A binder at this site on a PadR-family DNA-binding transcriptional regulator has to cover two different kinds of chemistry. A helical region displays tyrosine, proline and glycine beside a glutamate, while the neighboring strands carry arginine and lysine interspersed with aliphatic side chains. The problem is to bury the nonpolar surface without leaving charged and polar groups short of partners. The binder is a 94-residue miniprotein, modified through successive trials, each compared with the running best. All structures and effects on binding described here are computed, and none is measured.

Target sequence: MSNSNLIKGSLQTIILKLLEENEKMYGYEITQKVKELTAGEIKITEGALYPALHKLEAEGLLTTEIQQVDNRVRKYYSLTKDGQKEVSSKLAELQAFVENMQRIINPGLKPELGF

Starting binder sequence: DLIRTLREILDSGKPPILRVEFRPDPNEDRARVRLYRDGNLLEEMTVSREEMEEIIDEVLAIFPEDGNYVIVFEDEDEVFSIVLVPEEEANALQ

In silico complex, binder last:
């Protein structure tokens, strides 16, 4: 649970990045993808995920599509044009933050300039 | 089932305050899901954790987003709730 608390401040950026790489996703797919990418170390709770999705949609960064899958209605999220423009900026901010944290934790190491 | 009940309420006119409450079991692959109408329990079920996640998606797909309603998320004490509130009542709660 402590890793999940640390990720809350970056959750919107993570959602935007996943939707940039996967044209559309529904909420459960997003939680499963984060779990897979982090080998189960990070589990996003429903209470963190769905408010973040709702806020991003309200800000015009996501749009939704309702589809019927196997007699169930499913709500998919995808990036708007504004969301696509915002992803790069938010990723750069997060990357800079990570690099600064690495400098604090490992003061003898310098991050590679090109990632 | 709970989703059918929710659709019928939403189709029958202006809905009251609707709450769908999700309580996953910390030790078992189960969750309790409860539907309330104006604070009164209408339905409850026990489902798998995966099925709870699918129900969350379905609720969010059918709850109206037309400006006459506000969706409120609550997350306290291992309980996650999605609450649909008519805009007039949401303003009064502010």
């Amino acid at each position: 649970m402590s890793n999940s608390n640390l990720i809350k401040g970056s959750l919107q950026t993570i959602i935007l990045k996943l939707l940039e790489e996967n044209e559309k996703m529904y909420g459960y797919e997003i939680t499963q993808k984060v779990k897979e990418l982090t080998a189960g170390e990070i589990k996003i709770t429903e209470g963190a995920l769905y408010p973040a999705l709702h806020k991003l949609e309200a800000e015009g960064l996501l749009t939704t599509e309702i589809q019927q899958v196997d007699n169930r209605v499913r709500k998919y999220y995808s990036l708007t044009k504004d969301g696509q423009k915002e992803v790069s900026s938010k990723l750069a901010e997060l990357q800079a933050f990570v690099e600064n944290m690495q400098r604090i934790i490992n003061p003898g190491l310098k991050p590679e300039l090109g990632f | 089932d709970l989703i059918r009940t929710l659709r019928e309420i939403l189709d029958s006119g202006k809905p009251p305050i609707l709450r769908v409450e999700f309580r996953p079991d910390p030790n078992e692959d189960r969750a309790r899901v409860r539907l309330y109408r104006d604070g009164n329990l209408l339905e409850e079920m026990t489902v798998s954790r995966e099925e709870m996640e699918e129900i969350i998606d379905e609720v969010l797909a059918i709850f109206p987003e037309d400006g006459n309603y506000v969706i409120v998320f609550e997350d306290e004490d291992e309980v996650f709730s999605i609450v649909l509130v008519p805009e007039e009542e949401a303003n009064a709660l502010q």

In the starting model, the binder's second helix runs past target Y28, E46 and Y50 and reaches target R72, V73 and K75. Binder F73, D75 and F80, on the fourth and fifth strands, lie against the target surface around G47, Y50, P51 and H54.

In the first trial, E54→D and D57→Q together are predicted to weaken binding. Both lie on the binder's second helix. E54 packs against target R72 and forms a salt bridge with it, whereas the shorter aspartate pairs with target R74 and gives up that packing. Q57 packs against target K75 and hydrogen-bonds to its backbone, where D57 makes only glancing contact. Lost packing or the removal of a negative charge beside this basic strand could explain the result.

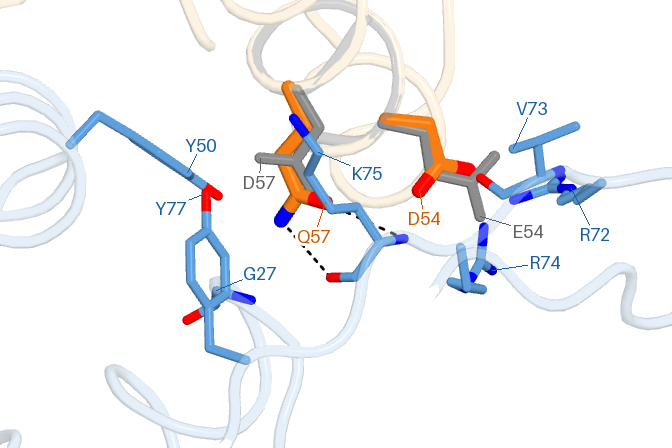
Binder D57→Q and E54→D, with the old binder laid onto the new pose, near target Y50, R72, R74 and K75; old side chains are gray, new ones orange and target residues blue. Throughout, dashed lines are the polar contacts of just the one model drawn; some don't hold up in repeat predictions, and the text doesn't count them.

Pairing E58→D in the second helix with E65→F in a loop gives a predicted loss. Binder position 58 trades packing against target V73 for a salt bridge with target R72. F65 rests against target K75, which removes a close approach to the like-charged target E57 but also sacrifices the salt bridge with K75. Neither exchange is tested separately.

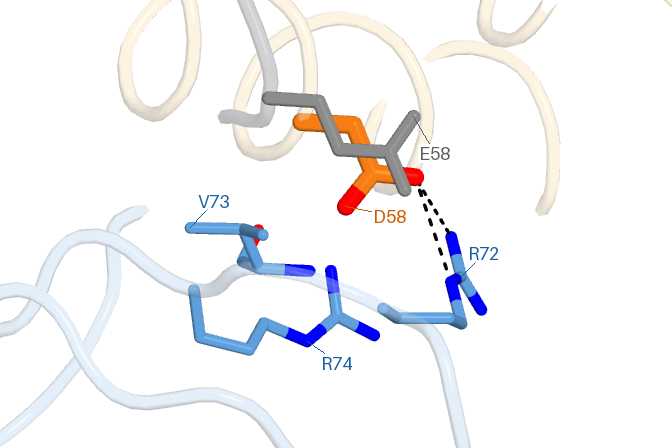
Binder E58→D beside target R72, V73 and R74.

With L60→Q and F73→V, predicted affinity decreases sharply, and the binder can no longer be placed with confidence. Binder L60, in the second helix, normally touches target Y50, while the ring of binder F73 covers target Y50, P51 and H54. Making one residue polar and the other smaller plausibly strips too much hydrophobic cover from this patch.

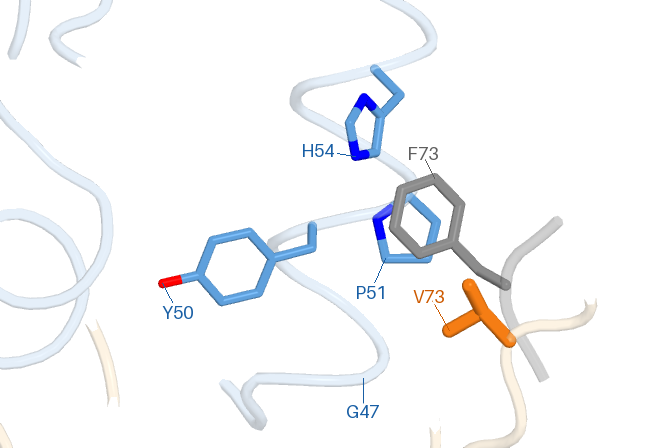
Binder F73→V with target G47, Y50, P51 and H54.

The single replacement R7→S leaves predicted affinity essentially unchanged. This arginine, on the binder's first helix, only grazes target V73, and the serine has no persistent contact, consistent with a position outside the main interface.

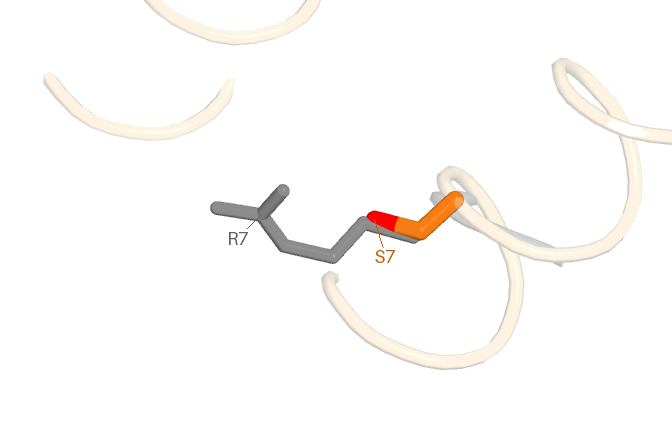
Binder R7→S, with the old binder laid onto the new pose and no target residue near enough to draw.

Predicted affinity decreases when E54→D is combined with I56→M. Binder D54 forms salt bridges with target R72 and R74 but again loses the packing against R72. M56 touches target E46 and Y50 just as isoleucine does, and binder F80 gains contact with target P51. The shorter acid at 54 is common to two losses, although the flexible methionine may also carry a cost.

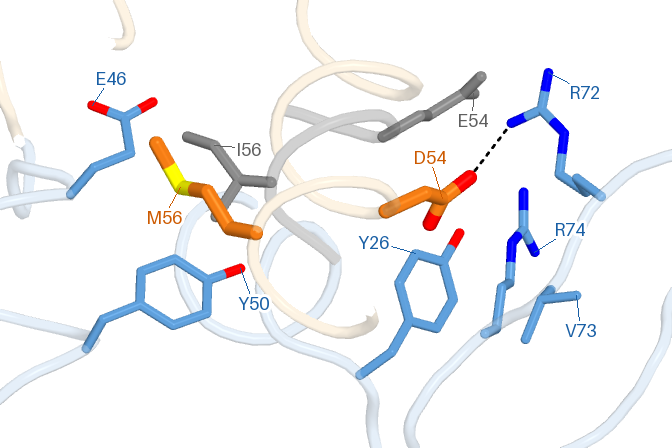
Binder E54→D and I56→M near target E46, Y50, R72 and R74.

The combination of L60→F and F80→N produces a large predicted loss, with no reliable bound arrangement. In the running best, binder F80 lies across target E46, G47 and Y50. Glycine has no side chain and so lets a flat ring approach the helix backbone, a fit that a small polar amide is unlikely to reproduce. The bulkier residue at binder position 60 might also crowd target Y50.

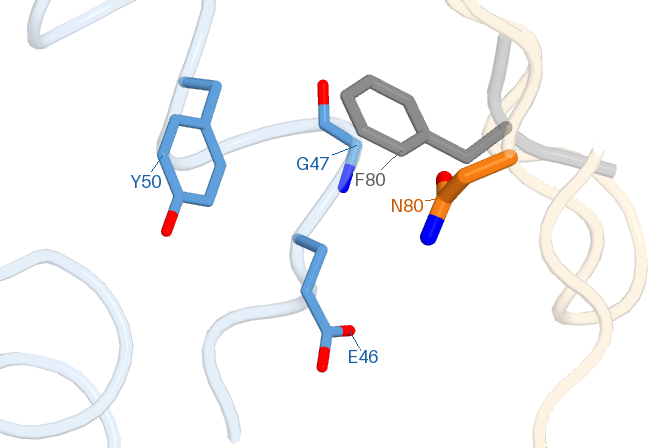
Binder F80→N with target E46, G47 and Y50.

E50→V with E53→K is predicted to weaken binding severely, leaving the binder's placement uncertain. Both binder glutamates pack against target Y28, and E53 also lies close to the like-charged target E46. Lysine might seem a natural partner for that acid, but any benefit is not evident in this pair. Its length may fit poorly, or the β-branched valine may disturb the helix and its contact with Y28.

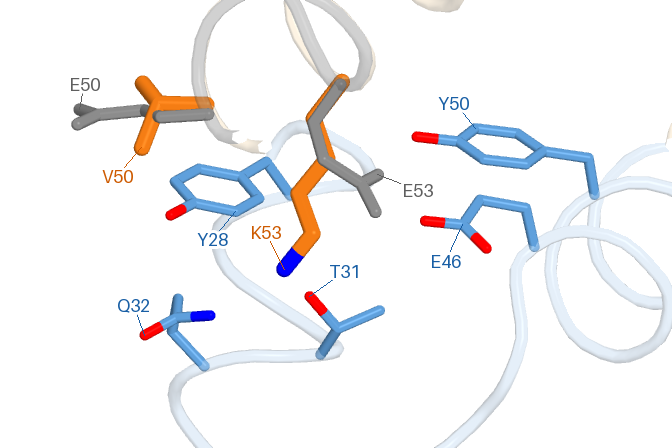
Binder E53→K and E50→V, laid onto the earlier design's pose, near target Y28, E46 and Y50.

Introducing F63→L and D75→P yields a predicted gain. Binder loop position 63 has no lasting target contact with either side chain, and proline at binder position 75 packs against target G47 as aspartate does. The salt bridge between binder E65 and target K75 disappears. These contacts do not explain the improvement, and both replacements pass into the running best.

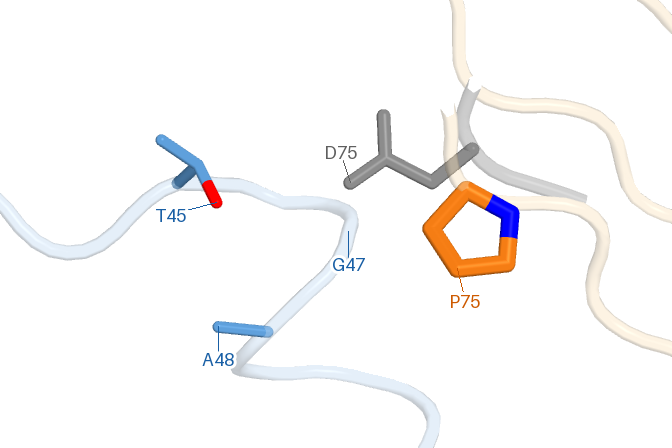
Binder D75→P beside target T45, G47 and A48.

With E53→N alone, predicted affinity increases. Binder E53 packs against target Y28 and E46 and hydrogen-bonds to target Y50, but holds its negative charge close to that of E46. Asparagine preserves the packing and the bond to Y50, and its neutral amide also donates a hydrogen bond to E46. Turning a repulsion into a polar partnership is the likely benefit, even though binder L60 draws away from target Y50. N53 is carried forward.

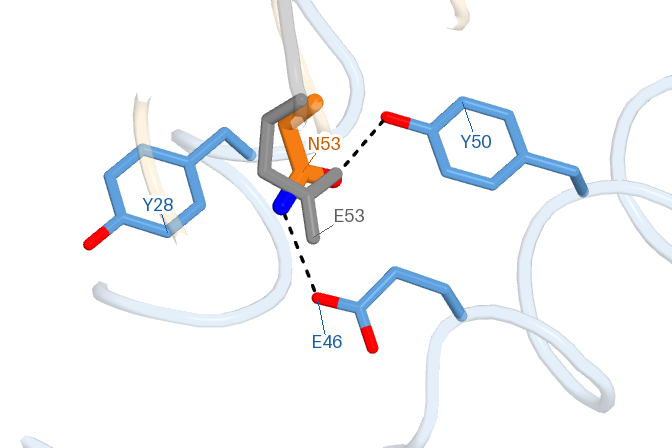
Binder E53→N with target Y28, E46 and Y50.

E28→S makes no appreciable difference to predicted affinity. Neither side chain at this binder loop position keeps a contact with the target, and the running best stays as it is.

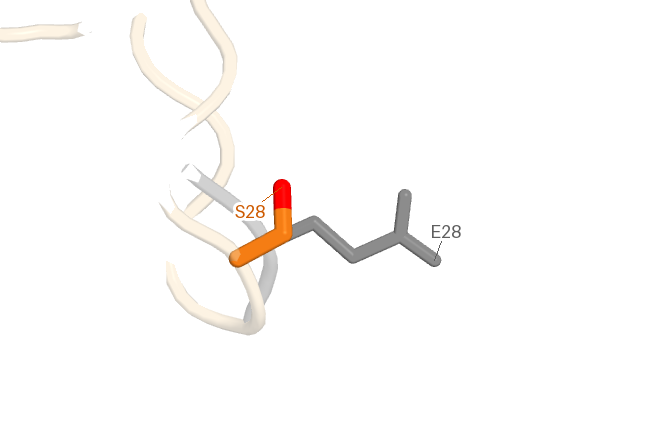
Binder E28→S, with no target residue close enough to be drawn.

A predicted loss follows D57→E and D77→H. Binder D57 now packs against target R74 and K75, whereas the longer glutamate turns toward target Y26 and Y50, hydrogen-bonding to Y50 and to the backbone of target G27 and Y28. In a binder loop, H77 forfeits the aspartate's salt bridge with target K8. Binder E50 and E58 also lose contact with target R72 and V73, respectively. The new hydrogen bonds apparently fail to offset this retreat from the target's strand and K8.

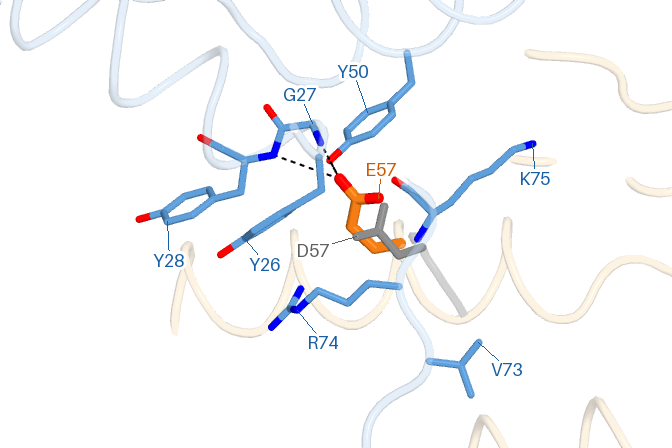
Binder D57→E among target Y26, G27, Y28, Y50, R74 and K75.

Together, L60→R and F80→L cause a steep predicted loss, and no dependable pose emerges. Binder L60 only brushes the target at this stage, but F80 spans target E46, G47, Y50 and P51. Leucine is hydrophobic yet lacks the broad face of a ring, and arginine would bring a positive charge near target K75. Either could be responsible.

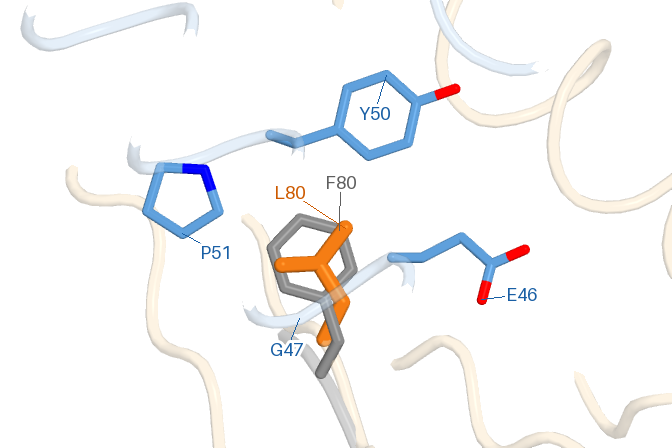
Binder F80→L, laid onto the earlier design's pose, with target E46, G47, Y50 and P51.

Predicted affinity holds about level with E50→Y and A61→E, both in the second helix. The binder's new tyrosine still packs against target Y28, but offers a hydrogen bond to target R74 in place of salt bridges with R72 and R74. Binder E61 keeps the alanine's contact with target I66, extends to target V73 and forms a salt bridge with target K75. Gains and losses may cancel, and neither replacement is kept.

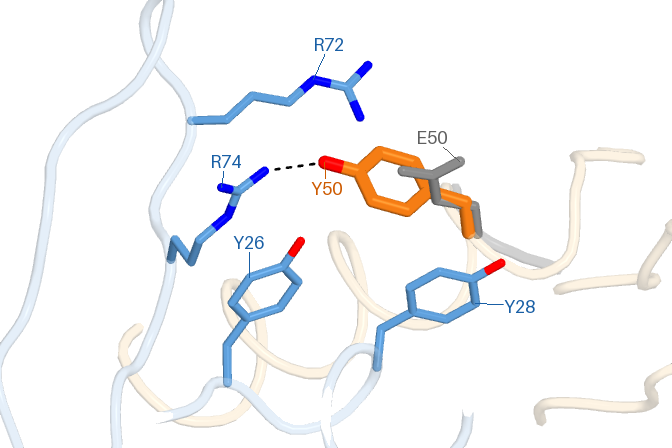
Binder E50→Y near target Y26, Y28, R72 and R74.

R49→K and E54→I are predicted to leave binding much as it is. Binder K49 loses the arginine's salt bridge with target E46. I54 packs against target R72 and R74 without pairing with their charges, while binder E51 and E58 take over from E50 and E54 as partners of R72. Set beside the aspartate variants, this suggests that packing against the arginines may matter more at position 54 than charge does.

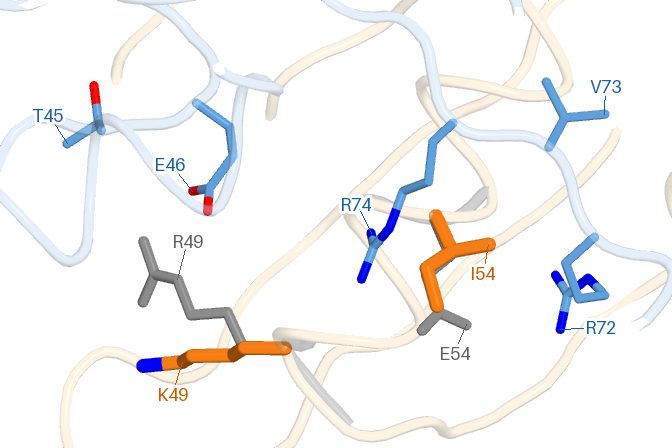
Binder E54→I and R49→K with target E46, R72 and R74.

Combining E58→T with F80→P is predicted to weaken binding greatly. Binder T58 hydrogen-bonds to the backbone of target V73 instead of packing against that residue. P80 still touches target E46 and G47 but no longer reaches target Y50 or P51, and a new contact between binder E78 and target T45 does not rescue the design. The missing ring is a plausible cause, and proline also removes a backbone hydrogen-bond donor from the binder's strand.

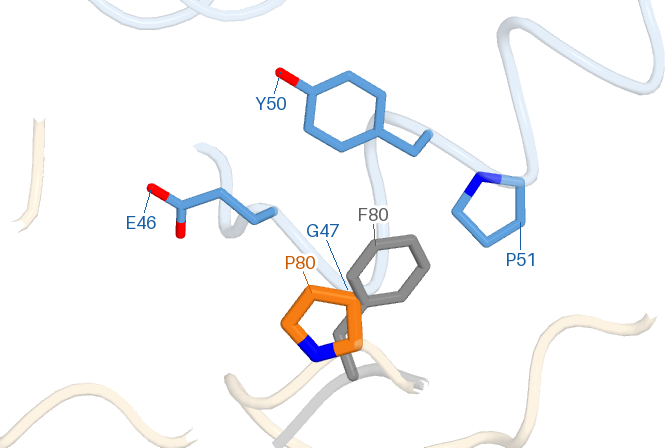
Binder F80→P with target E46, G47, Y50 and P51.

Predicted affinity increases with E28→S and P75→D, which restores the original aspartate. Binder S28 remains away from the target, and D75 packs against target G47 as proline does. Binder E50 loses its salt bridge with target R72 and binder F73 its contact with target Y50, so the contacts offer no explanation. Because E28→S alone is neutral on the same background, the aspartate is the likelier contributor, perhaps by suiting the strand better. Both replacements join the running best.

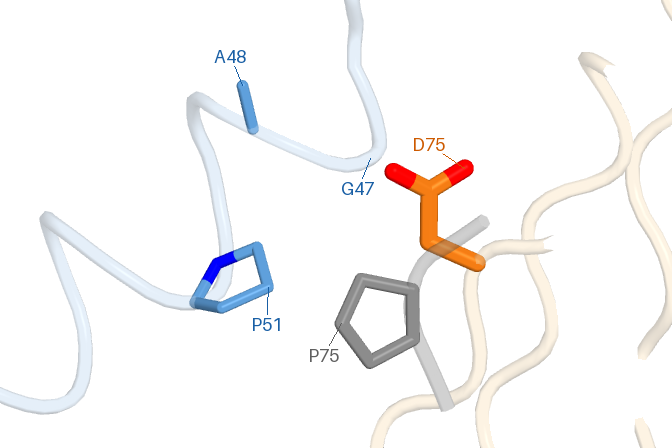
Binder P75→D beside target G47, A48 and P51.

N53→T and I56→V bring a large predicted loss. Binder T53 keeps the contact with target Y28 and the hydrogen bond to target E46, but neither packs against E46 nor bonds to target Y50. The smaller V56 also loses E46. Binder D57, L60 and F73 pick up contacts with Y50, while binder E50 loses its salt bridge with target R74. The pattern suggests that a close fit around E46 is hard to replace.

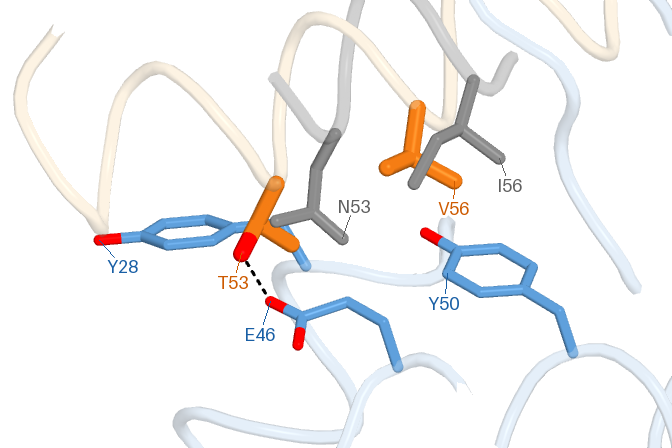
Binder N53→T and I56→V with target Y28, E46 and Y50.

On its own, D57→Q is predicted to weaken binding markedly. Binder D57 packs against target R74 and K75 and hydrogen-bonds to the K75 backbone. Glutamine still touches K75 but leaves R74, reaching toward target Y50 and bonding to the backbone of target G27 instead. Since glutamate strays in a similar direction despite its charge, a short side chain appears to matter here, probably alongside the negative charge.

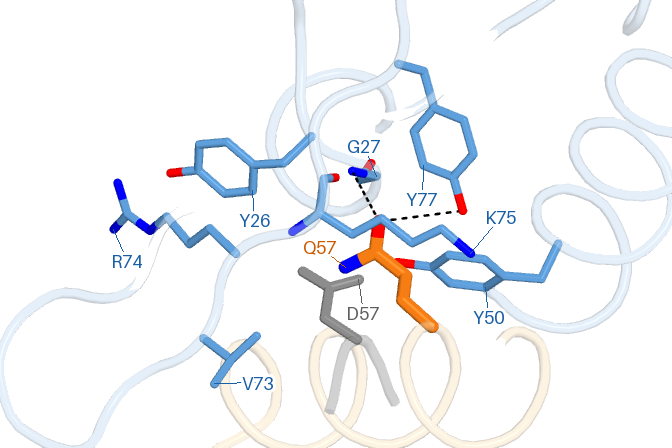
Binder D57→Q among target G27, Y50, R74 and K75.

With R49→Y and F80→P, predicted affinity decreases sharply and the model finds no convincing pose. Tyrosine cannot reproduce the salt bridge from binder R49 to target E46, and proline removes the ring that covers target G47, Y50 and P51. An earlier variant loses that salt bridge without penalty, which casts more suspicion on position 80, though the tyrosine's bulk remains untested alone.

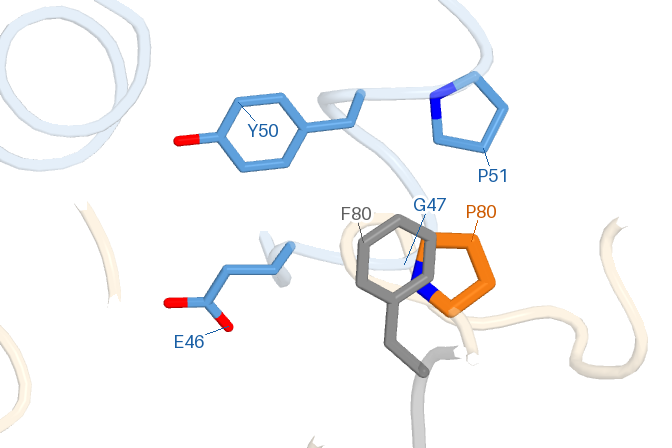
Binder F80→P, laid onto the earlier design's pose, with target E46, G47, Y50 and P51.

The best design overall differs from the start by E28→S, E53→N and F63→L. Its interface is modelled with confidence, and it represents a large predicted gain over the starting binder.

Final binder sequence: DLIRTLREILDSGKPPILRVEFRPDPNSDRARVRLYRDGNLLEEMTVSREEMNEIIDEVLAILPEDGNYVIVFEDEDEVFSIVLVPEEEANALQ

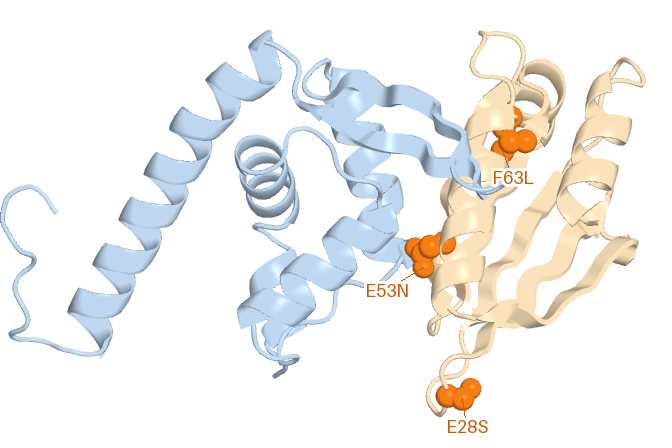
The whole final complex, with the target pale blue, the binder pale orange and side chains that differ from the start as orange spheres.

For this target, the predictions favor aromatic cover of the helical patch, with binder F80 over target E46, G47, Y50 and P51, and binder F73 against target P51 and H54. Every variant lacking either ring suffers a large predicted loss, although each also carries a second replacement, in several cases at L60. Beside target E46, the preferred residue at binder position 53 is asparagine, a neutral amide that hydrogen-bonds to both E46 and target Y50. Binder M52 and I56 supply the surrounding packing, and R49 adds a salt bridge that seems more dispensable.

Along the target's basic strand, the predictions favor a short aspartate at binder position 57, against target R74 and K75, and a side chain at 54 large enough to pack against target R72 and R74. Binder E50, E58 and A61 complete this edge, against target Y28, V73 and I66 respectively. The changes to avoid are an acid at 53, a longer side chain at 57 and, less certainly, smaller residues at 54, 56 or 58, replacement of L60, and proline in the contacting strands. Additional salt bridges or hydrogen bonds bring no dependable predicted gain when they come at the expense of existing packing.